User: What is the target, and where does the antibody Fv sit on it?

Target sequence: MDRESDMILSGGVNIYPREIEDALLLHPEIVEVAVVGRPSREWGEEVVAYVVTNSSRPVEQLVAEAIGDVAPYKRPRQTFLVESLPRNSTGKLLKRELRDQAAATGTTPEVSA

Starting design: VH: EVQLVESGGGLVQPGGSLRLSCAASEFTISDSFMSWVRQAPGKGLEWVSVIAPGDLTAYADSVKGRFTISRDSSKNTLYLQMNSLRAEDTAVYYCARQDEFLAFDYWGQGTLVTVSS VL: DIQMTQPPSPLFASVGDRVTITCRASQSIFSFLAWYQQKPGKAPKLLIYKASSLQSGVPSRFSGSGSETEFTLTISSLQPDDFATYYCQQGFSLLPTFGQGTKVEIK

Here is the predicted structure of the unmutated complex.
Amino acid sequence: MDRESDMILSGGVNIYPREIEDALLLHPEIVEVAVVGRPSREWGEEVVAYVVTNSSRPVEQLVAEAIGDVAPYKRPRQTFLVESLPRNSTGKLLKRELRDQAAATGTTPEVSA
Amino acid sequence: EVQLVESGGGLVQPGGSLRLSCAASEFTISDSFMSWVRQAPGKGLEWVSVIAPGDLTAYADSVKGRFTISRDSSKNTLYLQMNSLRAEDTAVYYCARQDEFLAFDYWGQGTLVTVSS
Amino acid sequence: DIQMTQPPSPLFASVGDRVTITCRASQSIFSFLAWYQQKPGKAPKLLIYKASSLQSGVPSRFSGSGSETEFTLTISSLQPDDFATYYCQQGFSLLPTFGQGTKVEIK
């Protein structure tokens, strides 16, 4: 199990994806969600969400309605609307694949030249 | 009640250095986002630097490479090391704590830095 | 950077006036907007956080409203103690930014 790598560490603040995922899943128009971290130049990691909806409304609006009054750094900095989430043959969510996708969209710490 | 007390300001020549200190009481400084915010005479507020609970730091472009924010948890004290000072760094420097919504809920009284030849 | 824009200063008002000060963000900051009052020679004082939540100890004549990109600080009946400069600040980005300030002066 890679549950240790599921935690997002933003500027030394521990962020647990399940807390955010559970809040988003209470929204009736959100069908599936996966929350992962991605590289952030300023804070090491930042939160992103992959969301499956049954709605034609903008996904960012659905997330805003569902997430409520969480701290700003726990809020997804970007939300990706997707048709499905990657799962193995037993139905287990493959977060490693999502972390790899998210990493390609992030910013890395600046490397001094 | 939460208190923040800045010290270390003064008159310095361009190219010089100063270290500002901010002693905190009634909370653990390493558990909070802590910032320096400055105000040039007659001007508005300008954020300078932040140190996060995990010791990640960030800087305004105007000071990056010249200023270093740090803290000493054993002394519950925040620091700003200012090198290669310029006239435009002349300001009152405030130490400020950020709450969980990243608003600045507590401020020190400020310490004046004057950079003049 | 998220730019915060306030109307040009000063704003002239009389004791008893209803005063509104606006603040615009260059992109959505949802509700992560704070308002500060500052008097000459003093540190800023937090008035409003999360766009509309009143900080403890702040008089109820102060209120905040707005979301996304447009926000308003309202003083329902201006008092002599309220002649000051008011700043908005976004707390959505990891790098906070302030508006340039709006000074409320006696008419």

Advisor: The target is an AMP-binding enzyme C-terminal domain-containing protein from an Actinomycetes bacterium. At the starting site, VH meets target G11, V13, W43, P72 and Y73, while VL shares W43 and P72 and reaches the charged D69, R75 and R77.

Binder residues carry a VH or VL label and are numbered sequentially along each chain. The structures are computed, so every effect on binding is a prediction, not a measurement.

User: Could VH F33->M/A52->V cost the binder some of its grip?

Advisor: Yes, the predicted grip loosens greatly. VH F33, in CDR-H1, lies against target V13, W43 and Y73, and VH A52, in CDR-H2, against G11. The variant cannot be placed reliably. Losing the aromatic ring is a plausible cause, but this step does not separate the edits. The starting design remains the working design.

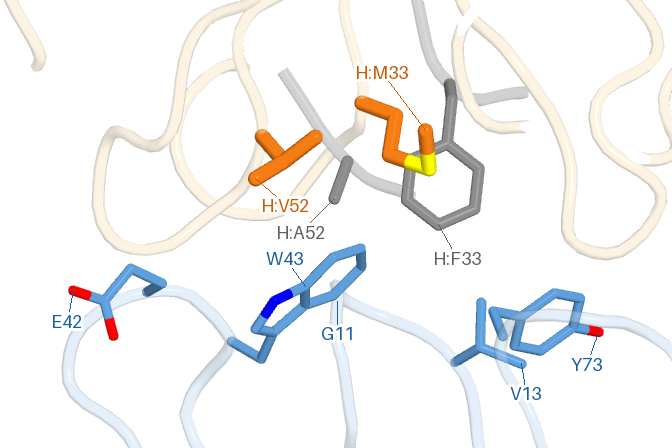
VH F33->M/A52->V is shown with old side chains gray, new ones orange, and target G11, V13, W43 and Y73 blue. Here and below, any dashes link polar atoms that lie close in one sampled model; the text goes by what most predictions agree on, which may be fewer bonds.

User: Does VH L56->V disrupt association with the target?

Advisor: Yes, modelled association is severely disrupted, and the edit is dropped. This CDR-H2 leucine spans target G11 and W43. The shorter valine may fail to bridge them, though there is no dependable structure to show it.

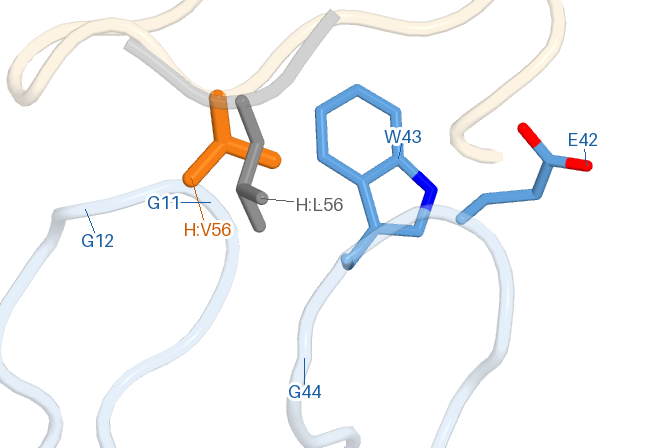
VH L56->V is shown near target G11 and W43.

User: Explain what VH A58->N/VL F92->E does to binding.

Advisor: It enhances predicted binding, and both edits enter the working design. VH A58, in CDR-H2, has no steady partner, whereas asparagine rests against target E42 and hydrogen-bonds to its backbone. In CDR-L3, VL E92 keeps the backbone hydrogen bond to target R77 and replaces the phenylalanine's packing with a salt bridge. Elsewhere, VH F101 gains target A71 and VH A52 slips from G11. Both new polar contacts look useful, but their shares cannot be separated here.

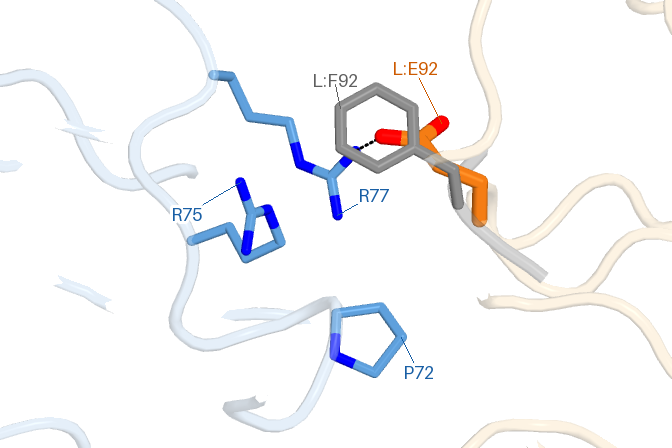
VL F92->E is shown with target P72, R75 and R77.

User: On this background, does VH L56->V bring about stronger binding?

Advisor: No, predicted binding weakens, so leucine stays. Either side chain touches target W43, but with valine, VH F33 loses target G11 while VH A52 regains it. Valine has now fallen short on two backgrounds, suggesting that leucine's length or shape fits this surface better.

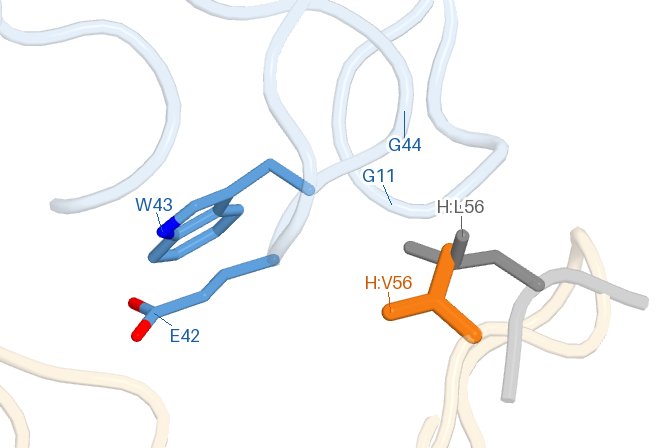
VH L56->V is shown beside target G11, E42, W43 and G44.

User: Say we put VL G91->I into the binder. Gain, loss, or no real change?

Advisor: A predicted loss, so glycine stays. This CDR-L3 position only grazes target P72 with either residue. VH L102 gains target W43 and VL S93 gains a hydrogen bond to E42, while VH N58 stops packing against E42. The added bulk may shift neighbouring loops, but the contacts do not clearly explain the loss.

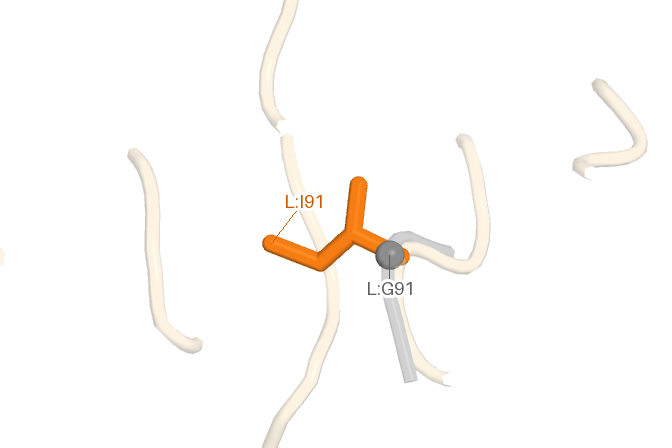
VL G91->I is shown with no target residue near enough to draw.

User: Is VL F30->Y favourable or unfavourable for binding?

Advisor: Neither; it looks neutral in the prediction and is not kept. The CDR-L1 phenylalanine leans on target R75, while tyrosine only brushes it. Close packing from this position seems to matter little.

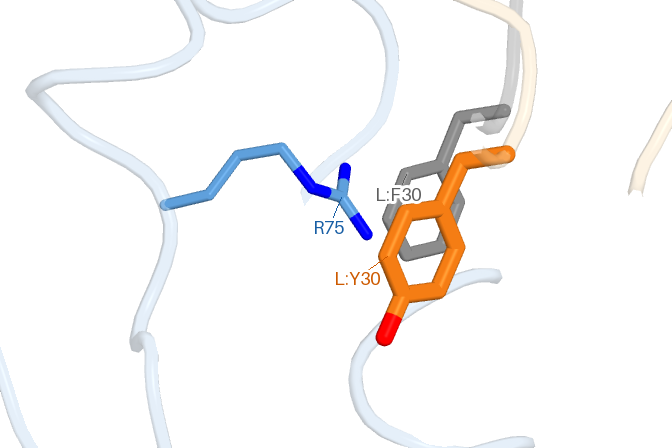
VL F30->Y is shown next to target R75.

User: Could VH F101->Y cost the binder some grip?

Advisor: No, the predicted grip stays about as before, and the working design is unchanged. Either ring in CDR-H3 sits against target A71, so the hydroxyl adds no evident partner. VH N58 loses its packing against target E42 at no apparent cost.

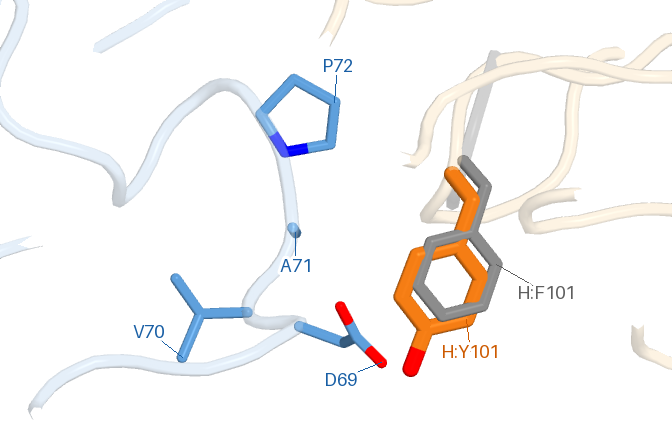
VH F101->Y is shown with target D69, V70, A71 and P72.

User: Does VL F32->W disrupt association?

Advisor: Yes, predicted association is badly disrupted, and the edit is discarded. VL F32, in CDR-L1, fits against target P72 and R75. The tryptophan variant has no trustworthy placement; its larger ring system may be too bulky for that space.

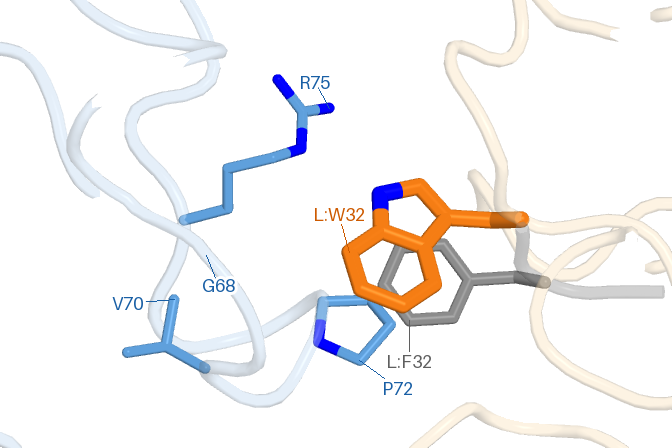
VL F32->W is shown near target V70, P72 and R75.

User: Explain what VL S93->D does to binding.

Advisor: It leaves computed binding essentially unchanged and is not carried forward. The CDR-L3 serine skims target E42 and W43, and aspartate skims only W43. A hydrogen bond appears between VL S31 and target D69 without a net benefit. The new charge may be tolerated because its contact is so marginal.

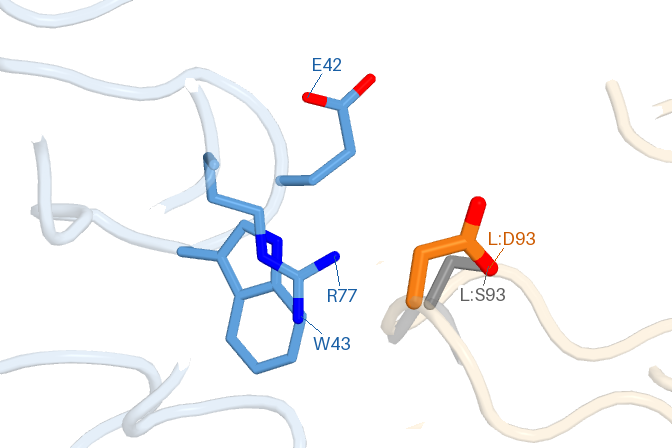
VL S93->D is shown with target E42, W43 and R77.

User: Does VH D31->S/VL P96->W give stronger binding than the working design?

Advisor: No, modelled binding weakens, and neither edit is kept. Neither position, in CDR-H1 and CDR-L3 respectively, holds the target steadily before or after. Yet VH N58 loses both its hydrogen bond and its packing with target E42, and VL F32 loses R75. The effect appears indirect, and either edit could be responsible.

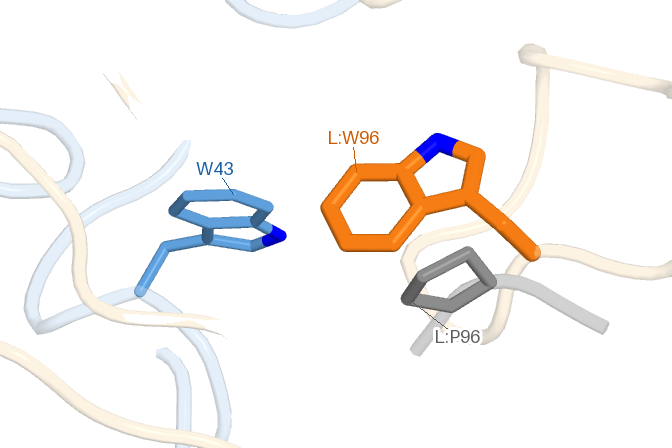
VL P96->W is shown with target W43.

User: Say we introduce VH A52->V alone. Gain, loss, or no real change?

Advisor: A predicted gain, and valine joins the working design. Alanine now hardly reaches target G11, whereas valine settles against it. VH P53 also gains target G12, although VH N58 loses its packing against E42. Glycines leave the backbone exposed, and a slightly larger hydrophobic side chain probably covers it better. This casts suspicion on VH F33->M in the first step, though the background differs.

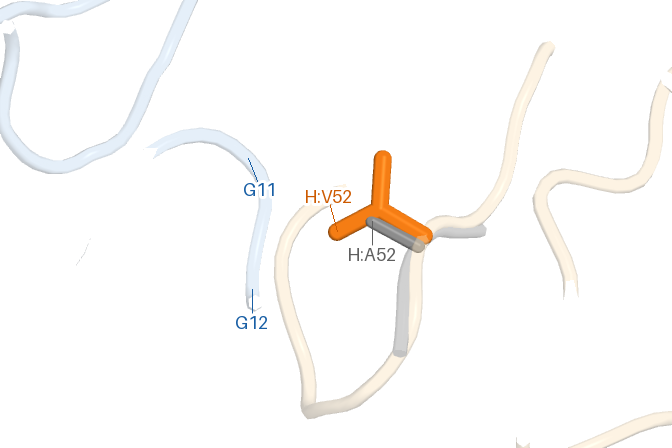
VH A52->V is shown beside target G11 and G12.

User: State whether VL P96->S is favourable or unfavourable.

Advisor: Favourable in the prediction, so it is carried forward. Neither residue has a lasting target contact, but VL F32 gains target V70 and VL S93 hydrogen-bonds to E42. Replacing the rigid proline with a small residue may let CDR-L3 settle more comfortably.

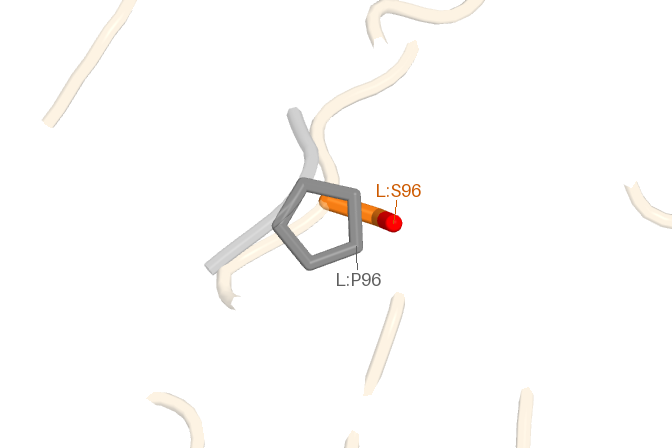
VL P96->S is shown with no target residue close enough to include.

User: Could VL E92->G cost the binder some grip?

Advisor: Yes, the predicted grip loosens, so glutamate stays. Glycine preserves the backbone hydrogen bond to target R77 but loses the salt bridge. That points to the charge pair as useful in itself, although glycine's flexibility could also contribute.

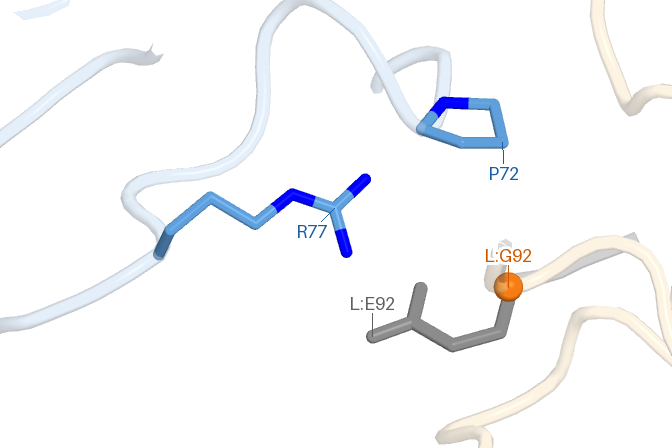
VL E92->G is shown with target P72 and R77.

User: Does VH F101->Y/VL F32->I disrupt association?

Advisor: No, modelled association is promoted, and the working design takes both edits. VL F32 touches target V70, A71, P72 and R75, while isoleucine keeps only P72. VH Y101 now covers V70 as well as A71, and VL E92 adds packing and a salt bridge with target R75. The smaller isoleucine may make room for these neighbours. Tyrosine alone looks neutral on an earlier background, but isoleucine is not tried alone, so the gain may need both.

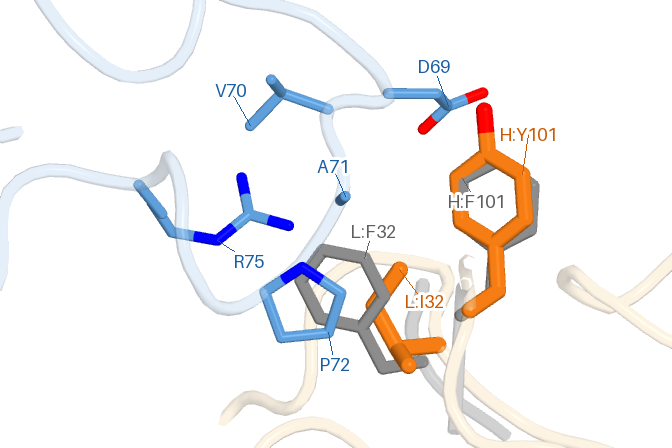
VH F101->Y/VL F32->I is shown with target V70, A71, P72 and R75.

User: Explain what VH N58->K/VL E92->G does to binding.

Advisor: It greatly impairs predicted binding and is rejected. The edits remove the asparagine that bonds to the target E42 backbone and the glutamate that pairs with R75 and R77. No reliable complex emerges. Glycine is already unfavourable alone, so the lysine's own effect remains uncertain.

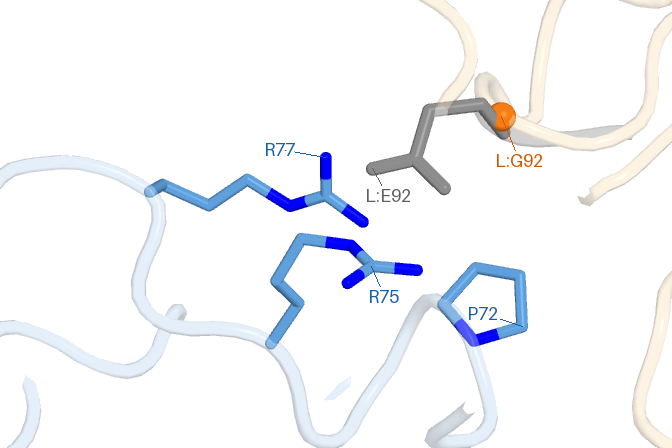
VL E92->G is laid onto the earlier design's pose, with target P72, R75 and R77.

User: Does VL L94->F bring about stronger binding?

Advisor: No, computed binding weakens sharply, so leucine stays. This CDR-L3 residue nestles against target E42 and W43 and makes a backbone hydrogen bond to E42. A larger, rigid ring may not fit there, though the variant's position is too uncertain to confirm a clash.

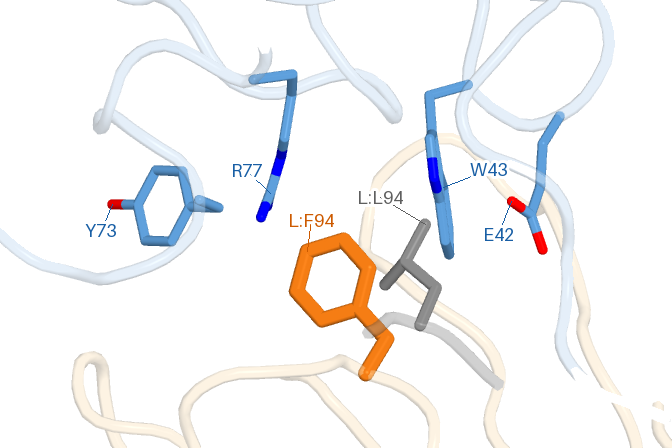
VL L94->F is shown with target E42, W43, Y73 and R77.

User: Say we make VL S31->G/L95->S. Gain, loss, or no real change?

Advisor: A large predicted loss, and neither edit is kept. In CDR-L1, glycine gives up the serine's hydrogen bond to target D69. VL position 95, in CDR-L3, only brushes target E42 either way. Across the interface, VH P53 loses target G12, VH L56 loses G44, and VH N58 loses its bond to the E42 backbone. This suggests a wider shift, which cannot be assigned to either edit alone.

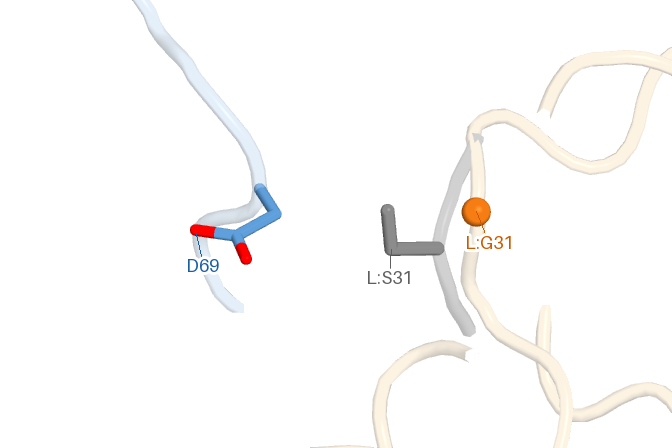
VL S31->G is shown near target D69.

User: Which design comes out best overall?

Advisor: The one carrying VH A52->V/A58->N/F101->Y and VL F32->I/F92->E/P96->S. It is predicted to bind far better than the start, and its interface is modelled with confidence.

Final design: VH: EVQLVESGGGLVQPGGSLRLSCAASEFTISDSFMSWVRQAPGKGLEWVSVIVPGDLTNYADSVKGRFTISRDSSKNTLYLQMNSLRAEDTAVYYCARQDEYLAFDYWGQGTLVTVSS VL: DIQMTQPPSPLFASVGDRVTITCRASQSIFSILAWYQQKPGKAPKLLIYKASSLQSGVPSRFSGSGSETEFTLTISSLQPDDFATYYCQQGESLLSTFGQGTKVEIK

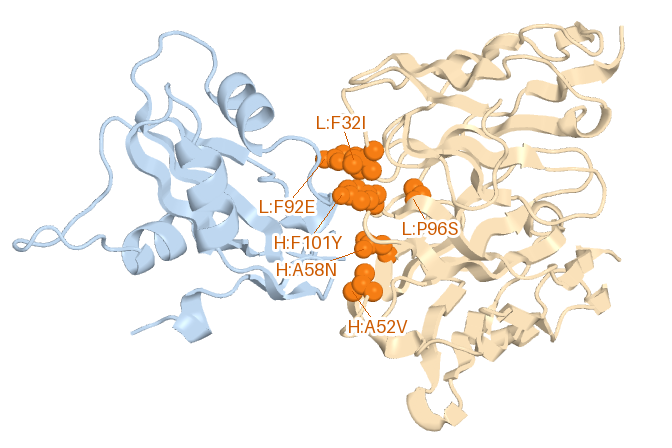
The whole final complex is shown with the target pale blue, the binder pale orange, and side chains that differ from the start as orange spheres.

User: What does this target want from a binder?

Advisor: The predictions favour closely sized hydrophobic contacts supported by specific polar ones. On the target surface formed by G11, G12, V13, W43 and Y73, that means aromatic VH F33, compact VH V52 and P53, and leucines at VH 56 and VL 94. Along target V70 to P72, they favour VH Y101 together with the smaller VL I32, with VH L102 also covering P72.

Among polar contacts, the best supported is acidic VL E92 facing target R75 and R77. VH N58 and VL S93 and L94 hydrogen-bond to target E42, and VL S31 to D69. Behind the interface, serine is preferred over proline at VL 96.

The predictions argue against extra bulk at VL 32, 91 and 94, shortening VH L56 to valine, and removing the acid at VL 92. Replacing VH F33, VH N58 or VL S31 also looks risky, though that evidence comes only from paired edits.